# Reshaping a minibinder against a NigD-like protein

The target is the NigD-like C-terminal beta sandwich domain-containing protein from Prevotellaceae.

Target sequence: MRKLLLCFCGAISLFSACKNENYKEGDGRYSYLTADFAEAHTDANKALTYMVNDAGDTLRFTQRRQLKSLNVADTAYRALVYYNRKVTGAEFINLSLIPVVAPVVDPGAVSDPLTFKSAWISKNKKYLNIGFAVKTGQGSEEKATQHVGMVCDSVGVAPNGHRVLYLRMTHSQNGVPQYYSVRSYLSIPLQTLSTGTIIHLRIRDYQRWITKNFSIER

Starting binder: MILSAFIDKFGDLVVLYEDDDGEIRIKIVDPDDDDDDNFVTVPKGDDDPRRFRYEIKDDYRVKLYEE

Computed backbone of the complex, before any changes:
Amino acid sequence: MRKLLLCFCGAISLFSACKNENYKEGDGRYSYLTADFAEAHTDANKALTYMVNDAGDTLRFTQRRQLKSLNVADTAYRALVYYNRKVTGAEFINLSLIPVVAPVVDPGAVSDPLTFKSAWISKNKKYLNIGFAVKTGQGSEEKATQHVGMVCDSVGVAPNGHRVLYLRMTHSQNGVPQYYSVRSYLSIPLQTLSTGTIIHLRIRDYQRWITKNFSIER
Amino acid sequence: MILSAFIDKFGDLVVLYEDDDGEIRIKIVDPDDDDDDNFVTVPKGDDDPRRFRYEIKDDYRVKLYEE
């Protein structure tokens, strides 16, 4: 009678992977992540329920999420919304709030340099969007924060009788360190402007003043 | 803690991270900025921020290396 004793010495010398390989990709629930410029809507409990993107599509969120930054119920937030497209709706991941900045009169507002990236009118014609970057550093105890805004320096009339708004993007670096660039957007609301109004926009880039012109269409 | 990093459809580097309170935060970085050395920093409470160098893979995937 032969006893066959198979000793499986499984050498399980598994070294855990690299400690500094902090590799993240959308290979799970973050696969196929996308983003839209949108109005994100809260319910009576301040939970996000749906968004309307700039193309006019309504997408329902698959789960209700409350965020600390969204402290107003039953309202819409202008945001860049990151989500996964699902058959049942949009799986909300996060958002970056986009300031909606109505131009003000402030001749003393400064235009410290920033990095200009883009300016365009949204597909639904509601906003003039500006994509930019500002340089920032690690926050110490407290302190100085940067400010970005929009001023109207003057109003003119074109030969065709339409108004021309001379807008200037403002930026106060306010002594904030310039160690790395953070991407941001702002939106100028267009709904109070008459059709044919011309926007003459000036932006201070690190290299030069940039001028962009837009005509309001309906 | 880093949860995800990727390039969005606008070409921006997006980093999702969990802060010390467990809240999921987002940082958006310009990967084409001349002054970046292909790095991003992530806040860590009151401590110095954690610094990561990044590599972009296949136009959208991102690999992070803590420095």

All structures and binding outcomes here are computed, not measured.

## The first three strands and their loops

The first step changes binder Phe6 to Asn, Lys9 to Arg, Asp33 to Ser and Tyr65 to Arg. On the target, Phe6 touches Leu33 and Tyr82, Lys9 engages Ala35 and Asp36, and Asp33 engages Lys135 and Ser181; Tyr65 has no lasting partner. The variant's predicted grip is looser, so the starting design remains the baseline, the best design so far. No reliable pose emerges, but losing an aromatic ring and a salt bridge may contribute.

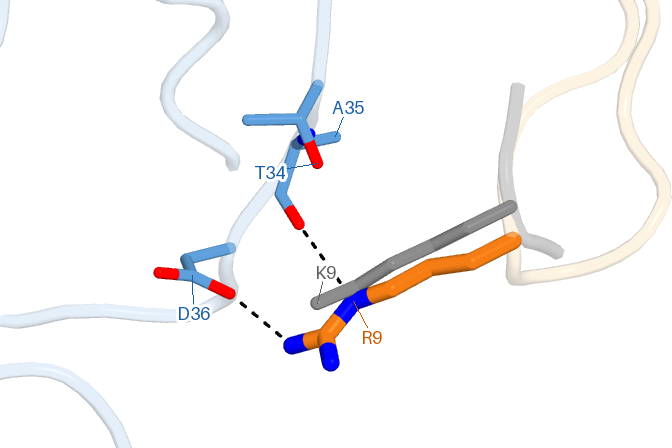
Lys9 to Arg near target Thr34, Ala35 and Asp36, with the old side chain gray, the new one orange and target residues blue. Here and below, any dashes link polar atoms that lie close in one sampled model; the description keeps to bonds found in a majority of the models.

Next come Ile28 to Leu and Asp46 to Pro. Ile28 rests against target Tyr82 and Arg183 and shares a backbone hydrogen bond with the latter, while loop residue Asp46 makes no regular contact. The predicted binding outlook is strongly positive, and both replacements enter the baseline. Leu28 keeps the same partners, but the binder shifts, bringing its Leu3 against target Tyr30 and its Asp12 against target Tyr185. Leucine's different branching or a stiffer loop could be responsible.

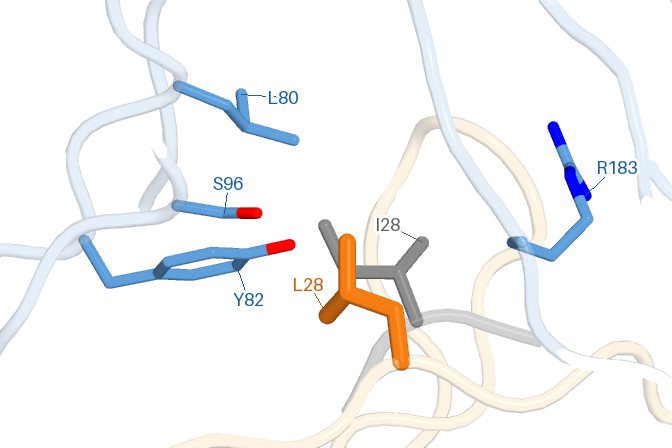
Ile28 to Leu among target Leu80, Tyr82, Ser96 and Arg183.

Ser4 to Ala and Tyr65 to Glu alter residues touching target Tyr30 and Phe15, respectively. In their presence, modelled binding appears unaffected, and neither is kept. Ala4 still reaches Tyr30, suggesting that the hydroxyl is dispensable, while Glu65 gives up its contact.

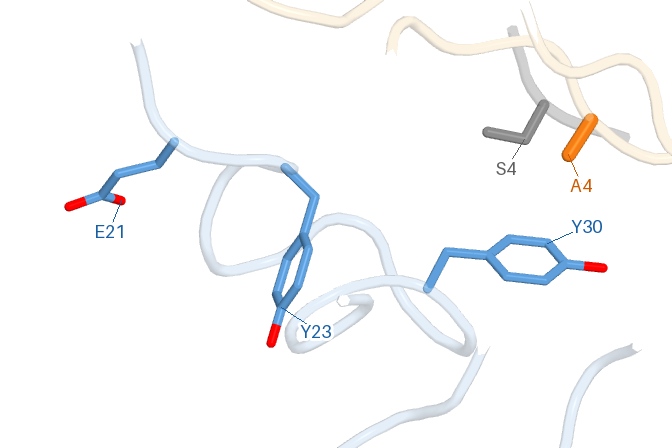
Ser4 to Ala near target Glu21, Tyr23 and Tyr30.

Ile24 to Glu changes a third-strand residue whose backbone hydrogen-bonds to target Asn94. It registers as a predicted improvement on the baseline and is carried forward. That bond persists as the pose shifts; binder Tyr65 meets target Asn20, and binder Leu16 leaves target Ile93. An acid may suit the neighborhood of target Arg65, although no salt bridge appears at this step.

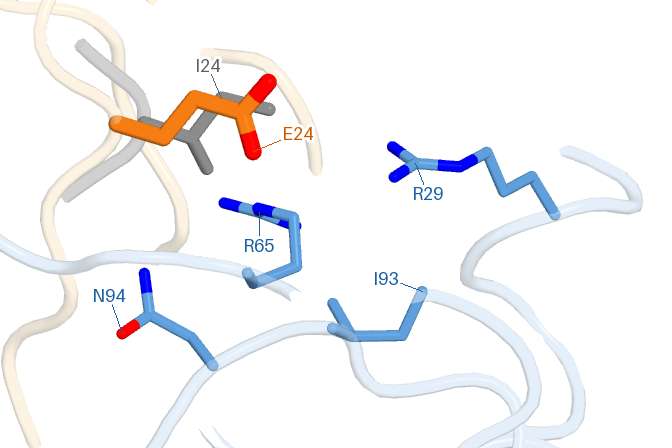
Ile24 to Glu near target Arg65, Ile93 and Asn94.

The next step combines Ile2 to Ser, Lys9 to Arg, Phe10 to Tyr and Val29 to Phe. On the target, Ile2 touches Tyr23, Lys9 bonds to Ala35 and Asp36, Phe10 lies against Ala35, Phe37 and Leu80, and Val29 grazes Ser181 through Arg183. The prediction flags a possible affinity gain, and all four join the baseline.

Ser2 loses its contact, while Arg9 preserves lysine's bonds. Tyr10 keeps the ring's packing and adds a hydrogen bond to the backbone of target Ala35, and Phe29 settles against target Tyr180. Both additions are plausible contributors, though neither is tested alone.

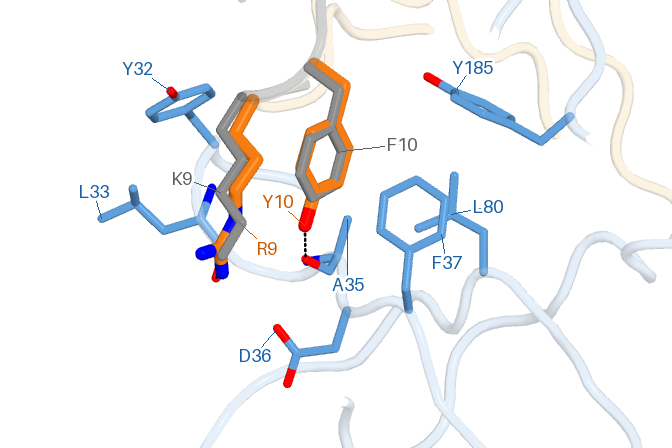
Phe10 to Tyr and Lys9 to Arg beside target Ala35, Asp36, Phe37 and Leu80.

## Around target Arg183

Asp12 to Asn neutralizes a binder residue that forms a salt bridge with target Arg183 and a hydrogen bond with target Tyr185. The predicted grip is no tighter or looser, so Asp12 stays. Asn12 hydrogen-bonds to both partners, and binder Asp30 and Asp32 now pair with Arg183, which probably compensates for the missing charge.

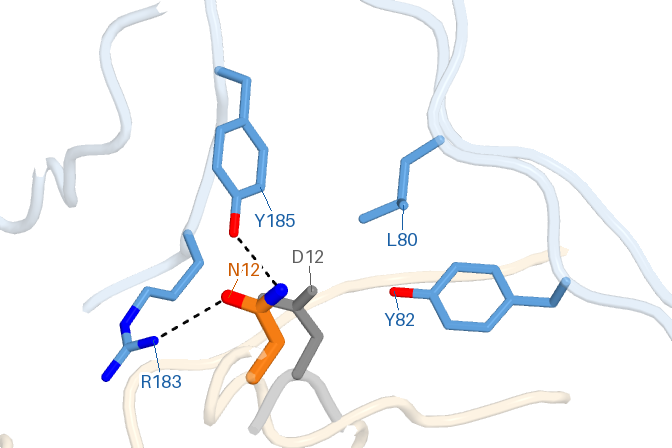
Asp12 to Asn beside target Arg183 and Tyr185.

Gly11 to Gln comes with Glu24 to Ser. Gly11 just brushes target Arg183, and Glu24 by now has a salt bridge to target Arg65 alongside its backbone bond. The computed outlook is strongly negative, and the baseline stands. The variant cannot be placed with confidence, so contacts offer no explanation. Crowding where glycine sat and loss of the charge pair are both possibilities.

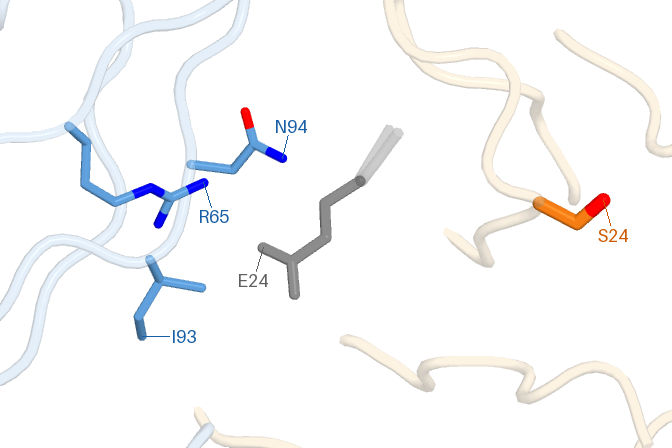
Glu24 to Ser, overlaid on the earlier pose, near target Arg65, Ile93 and Asn94.

Leu28 to Phe enlarges a residue that meets target Arg183 through packing and a backbone bond. With this replacement, predicted binding appears greatly diminished, and leucine stays. The ring reaches target Leu80, Tyr82, Ser96, Arg183 and Tyr185, and the backbone bond survives, but the binder moves. The bulk probably forces a poorer overall fit: more contacts need not mean a better interface.

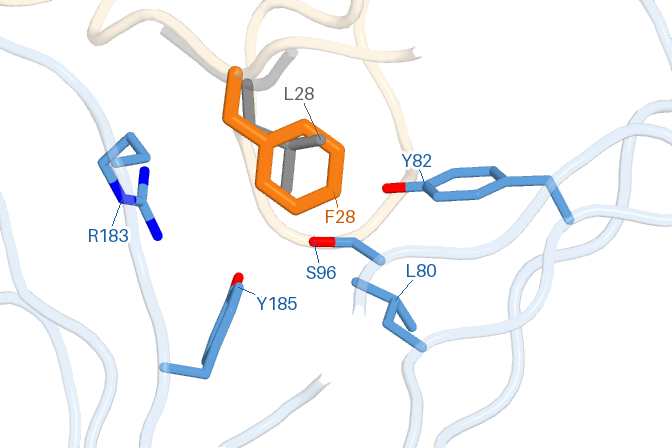
Leu28 to Phe among target Leu80, Tyr82, Ser96, Arg183 and Tyr185.

Another step brings Asp12 to Ala, Lys27 to Leu, Phe52 to Met and Leu64 to Arg. On the target, Asp12 bonds to Arg183 and Tyr185, Lys27 touches Val182 and Leu64 skims Tyr23; Phe52 has no regular partner. The result is a large predicted regression from the baseline, and the set is dropped. Ala12 only leans on Arg183, and the other three hold no contact. Losing polar bonds that asparagine could still supply may matter, though the cause is not isolated.

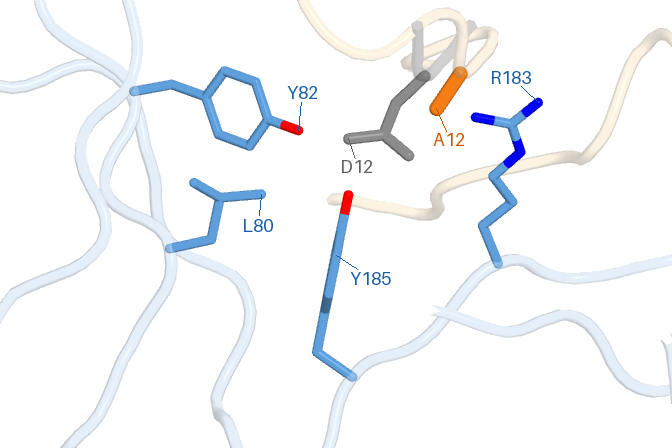
Asp12 to Ala near target Tyr82, Arg183 and Tyr185.

## From target Asn94 across to Ala35

Ile26 to Pro and Pro49 to Leu follow. Ile26 lies against target Tyr82 and Asn94, and Pro49 against target Gln138. The pair is flagged as possibly neutral for predicted affinity and is not kept. Pro26 runs along target Asn94, Leu95 and Ser96, and Leu49 adds target Gly139. These gains may offset losses elsewhere, including the salt bridge to target Arg65.

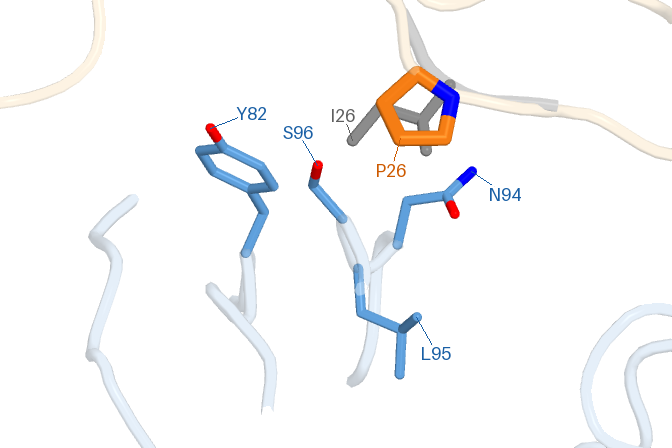
Ile26 to Pro beside target Tyr82, Asn94, Leu95 and Ser96.

Ala5 to Leu, Ile7 to Val, Ile26 to Asp and Val62 to Asp arrive together. Ala5 and Val62 make backbone bonds to target Gly26, Ile7 grazes target Tyr32, and Ile26 touches target Tyr82 and Asn94. The modelled grip is far looser, leaving the baseline unchanged. There is no dependable pose to inspect, but burying a charge beside Tyr82 could be costly.

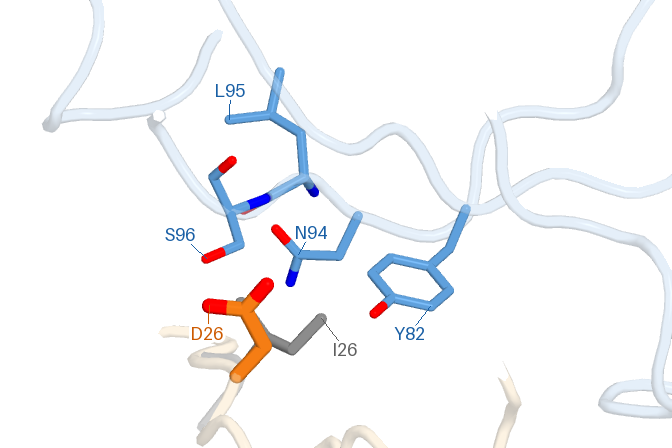
Ile26 to Asp, overlaid on the earlier pose, near target Tyr82 and Asn94.

Next are Tyr10 to Leu, Ile26 to Phe and Phe29 to Tyr. On the target, Tyr10 meets Ala35, Phe37 and Leu80, Ile26 meets Tyr82 and Asn94, and Phe29 meets Tyr180. The predicted outlook is likely negative, and none is retained. Leu10 loses Ala35, Phe26 adds target Leu33, and Tyr29 keeps its partner. Leucine cannot supply tyrosine's hydrogen bond, which may explain part of the decline, but the salt bridge to target Arg65 also disappears.

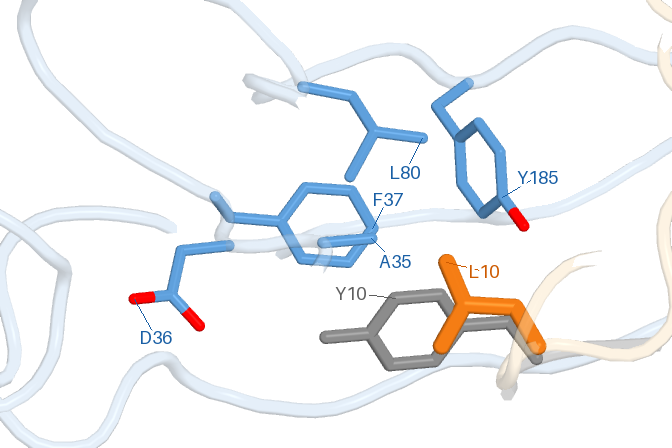
Tyr10 to Leu near target Ala35, Phe37 and Leu80.

Asp8 to Asn, Arg9 to Leu and Lys27 to Asn each remove a charge. Asp8 hydrogen-bonds to target Tyr82, Arg9 holds target Ala35 and Asp36, and Lys27 touches target Val182. In their presence, computed binding appears sharply diminished, so the baseline holds. Asn8 keeps its hydrogen bond, whereas Leu9 and Asn27 disengage. The loop's lost polar anchor is a reasonable suspect, though all three replacements could contribute.

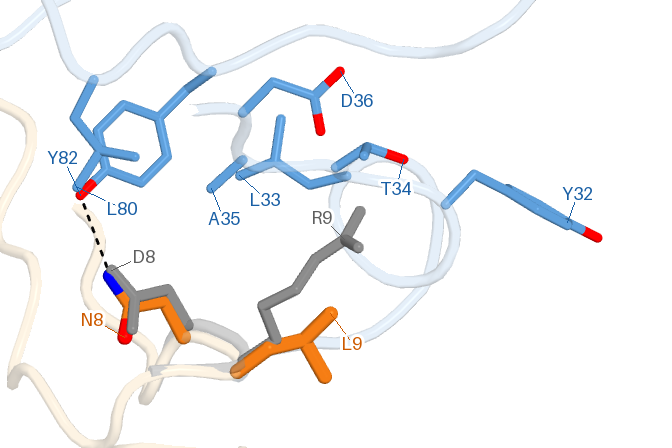
Arg9 to Leu and Asp8 to Asn near target Ala35, Asp36 and Tyr82.

Arg9 to Lys and Leu28 to Ser revisit that anchor and the residue lying against target Arg183. The prediction shows essentially no change from the baseline, and neither is adopted. Lys9 hydrogen-bonds to target Thr34 and Ala35 without the salt bridge, while Ser28 keeps only its backbone bond. This suggests that either basic residue serves at position 9, and that position 28 tolerates shrinking better than growing.

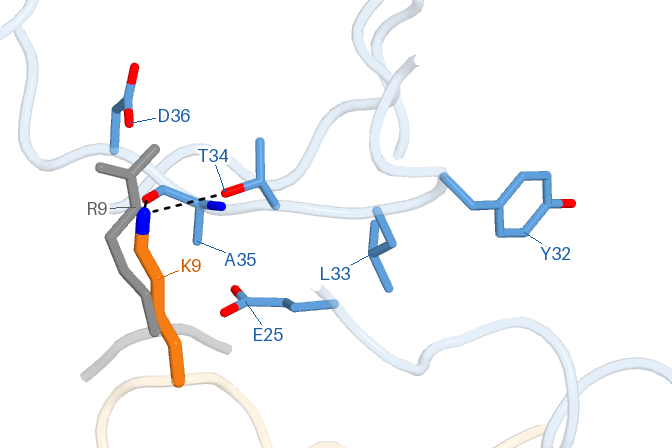
Arg9 to Lys beside target Thr34, Ala35 and Asp36.

## Target Tyr30 and the interface edges

Phe6 to Ile, Leu16 to Phe, Arg50 to Gln and Lys63 to Arg form the next step. On the target, Phe6 touches Tyr30 and Tyr82, Leu16 touches Tyr30, and Lys63 touches Glu25; Arg50 has no stable partner. The prediction flags possibly unchanged affinity, and the baseline stays. Ile6 moves to target Leu33 and Arg63 to target Tyr23, while Phe16 covers target Tyr30, Leu33, Tyr82 and Ile93. The new ring may stand in for the one removed.

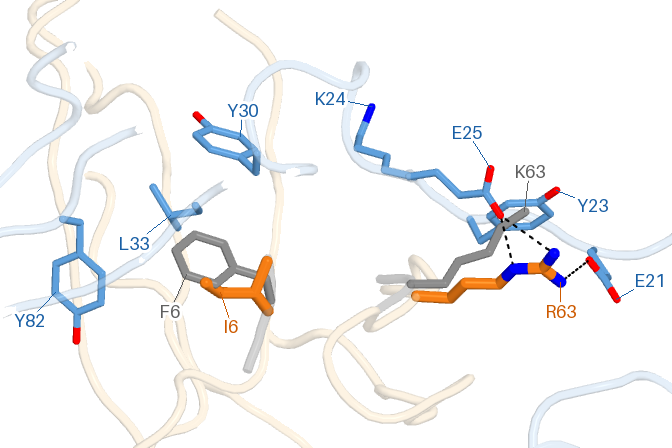
Lys63 to Arg and Phe6 to Ile near target Tyr23, Glu25, Tyr30, Leu33 and Tyr82.

Asp32 to Glu lengthens a loop residue paired with target Lys117. The expected grip is about as tight as before, and aspartate remains. The salt bridge survives a shift in pose, so charge probably matters more here than reach.

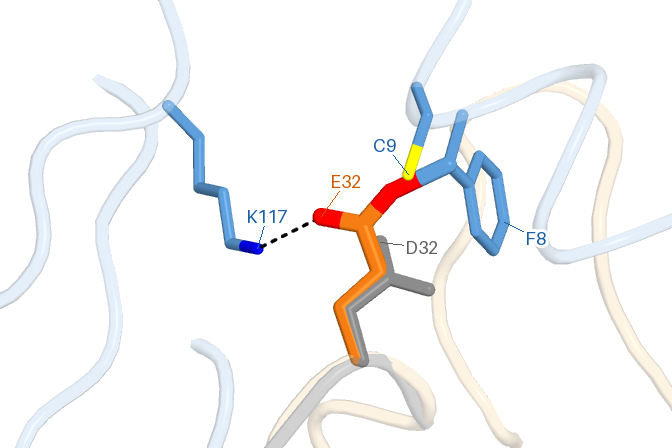
Asp32 to Glu near target Phe8, Cys9 and Lys117, with the old binder overlaid on the new pose.

Phe52 to Tyr, Tyr60 to Lys and Val62 to Ala come next. Phe52 has no regular contact, Tyr60 rests on target Ser31 and Tyr32, and Val62 shares a backbone bond with target Gly26. The computed outlook is likely positive, and all three are kept. The pose shifts, yet none of the new residues holds onto the target, so the contacts do not explain the gain.

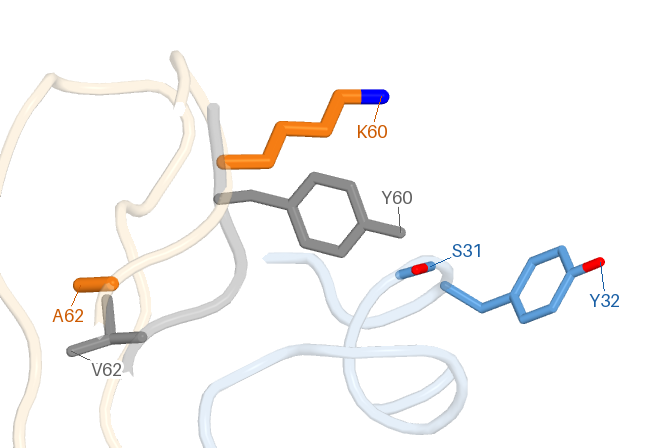
Tyr60 to Lys and Val62 to Ala near target Ser31 and Tyr32.

## The whole interface

This baseline is the best design overall, predicted to bind far better than the start. It carries Ser2, Arg9, Tyr10, Glu24, Leu28, Phe29, Pro46, Tyr52, Lys60 and Ala62.

Final binder: MSLSAFIDRYGDLVVLYEDDDGEERIKLFDPDDDDDDNFVTVPKGPDDPRRYRYEIKDDKRAKLYEE

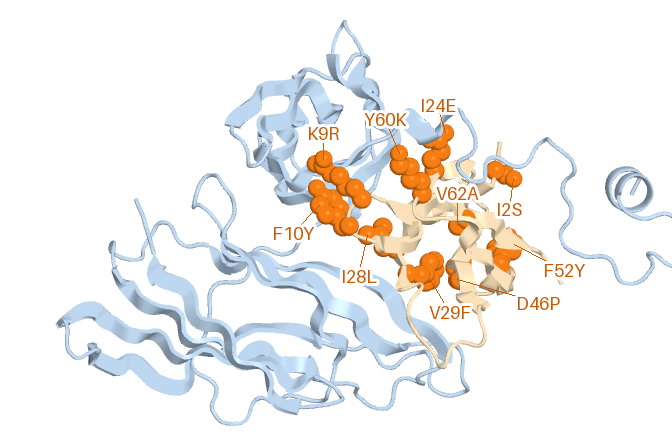
The final complex, with the target pale blue, the binder pale orange and side chains that differ from the start as orange spheres.

The predictions favor a binder whose third strand makes backbone hydrogen bonds to target Asn94, Ser181 and Arg183. Hydrophobic side chains at binder positions 6, 14, 16 and 26 cover the surface around target Tyr30 and Tyr82, with some freedom of shape. Binder Tyr10 supplies both packing and a hydrogen bond at target Ala35, and an aromatic ring at position 29 meets target Tyr180.

Around this core, the favored binder has a basic residue at 9, a hydrogen-bonding Asp or Asn at 12, Glu at 24, and acids at 30, 32, 33 and 35 facing target Lys117 and Lys135. Position 28 suits leucine, and phenylalanine there is the clearest thing to avoid. With less certainty, because they come in combinations, the predictions also discourage Asn6, Leu9, Leu10, Gln11, Ala12 and Asp26 in the binder.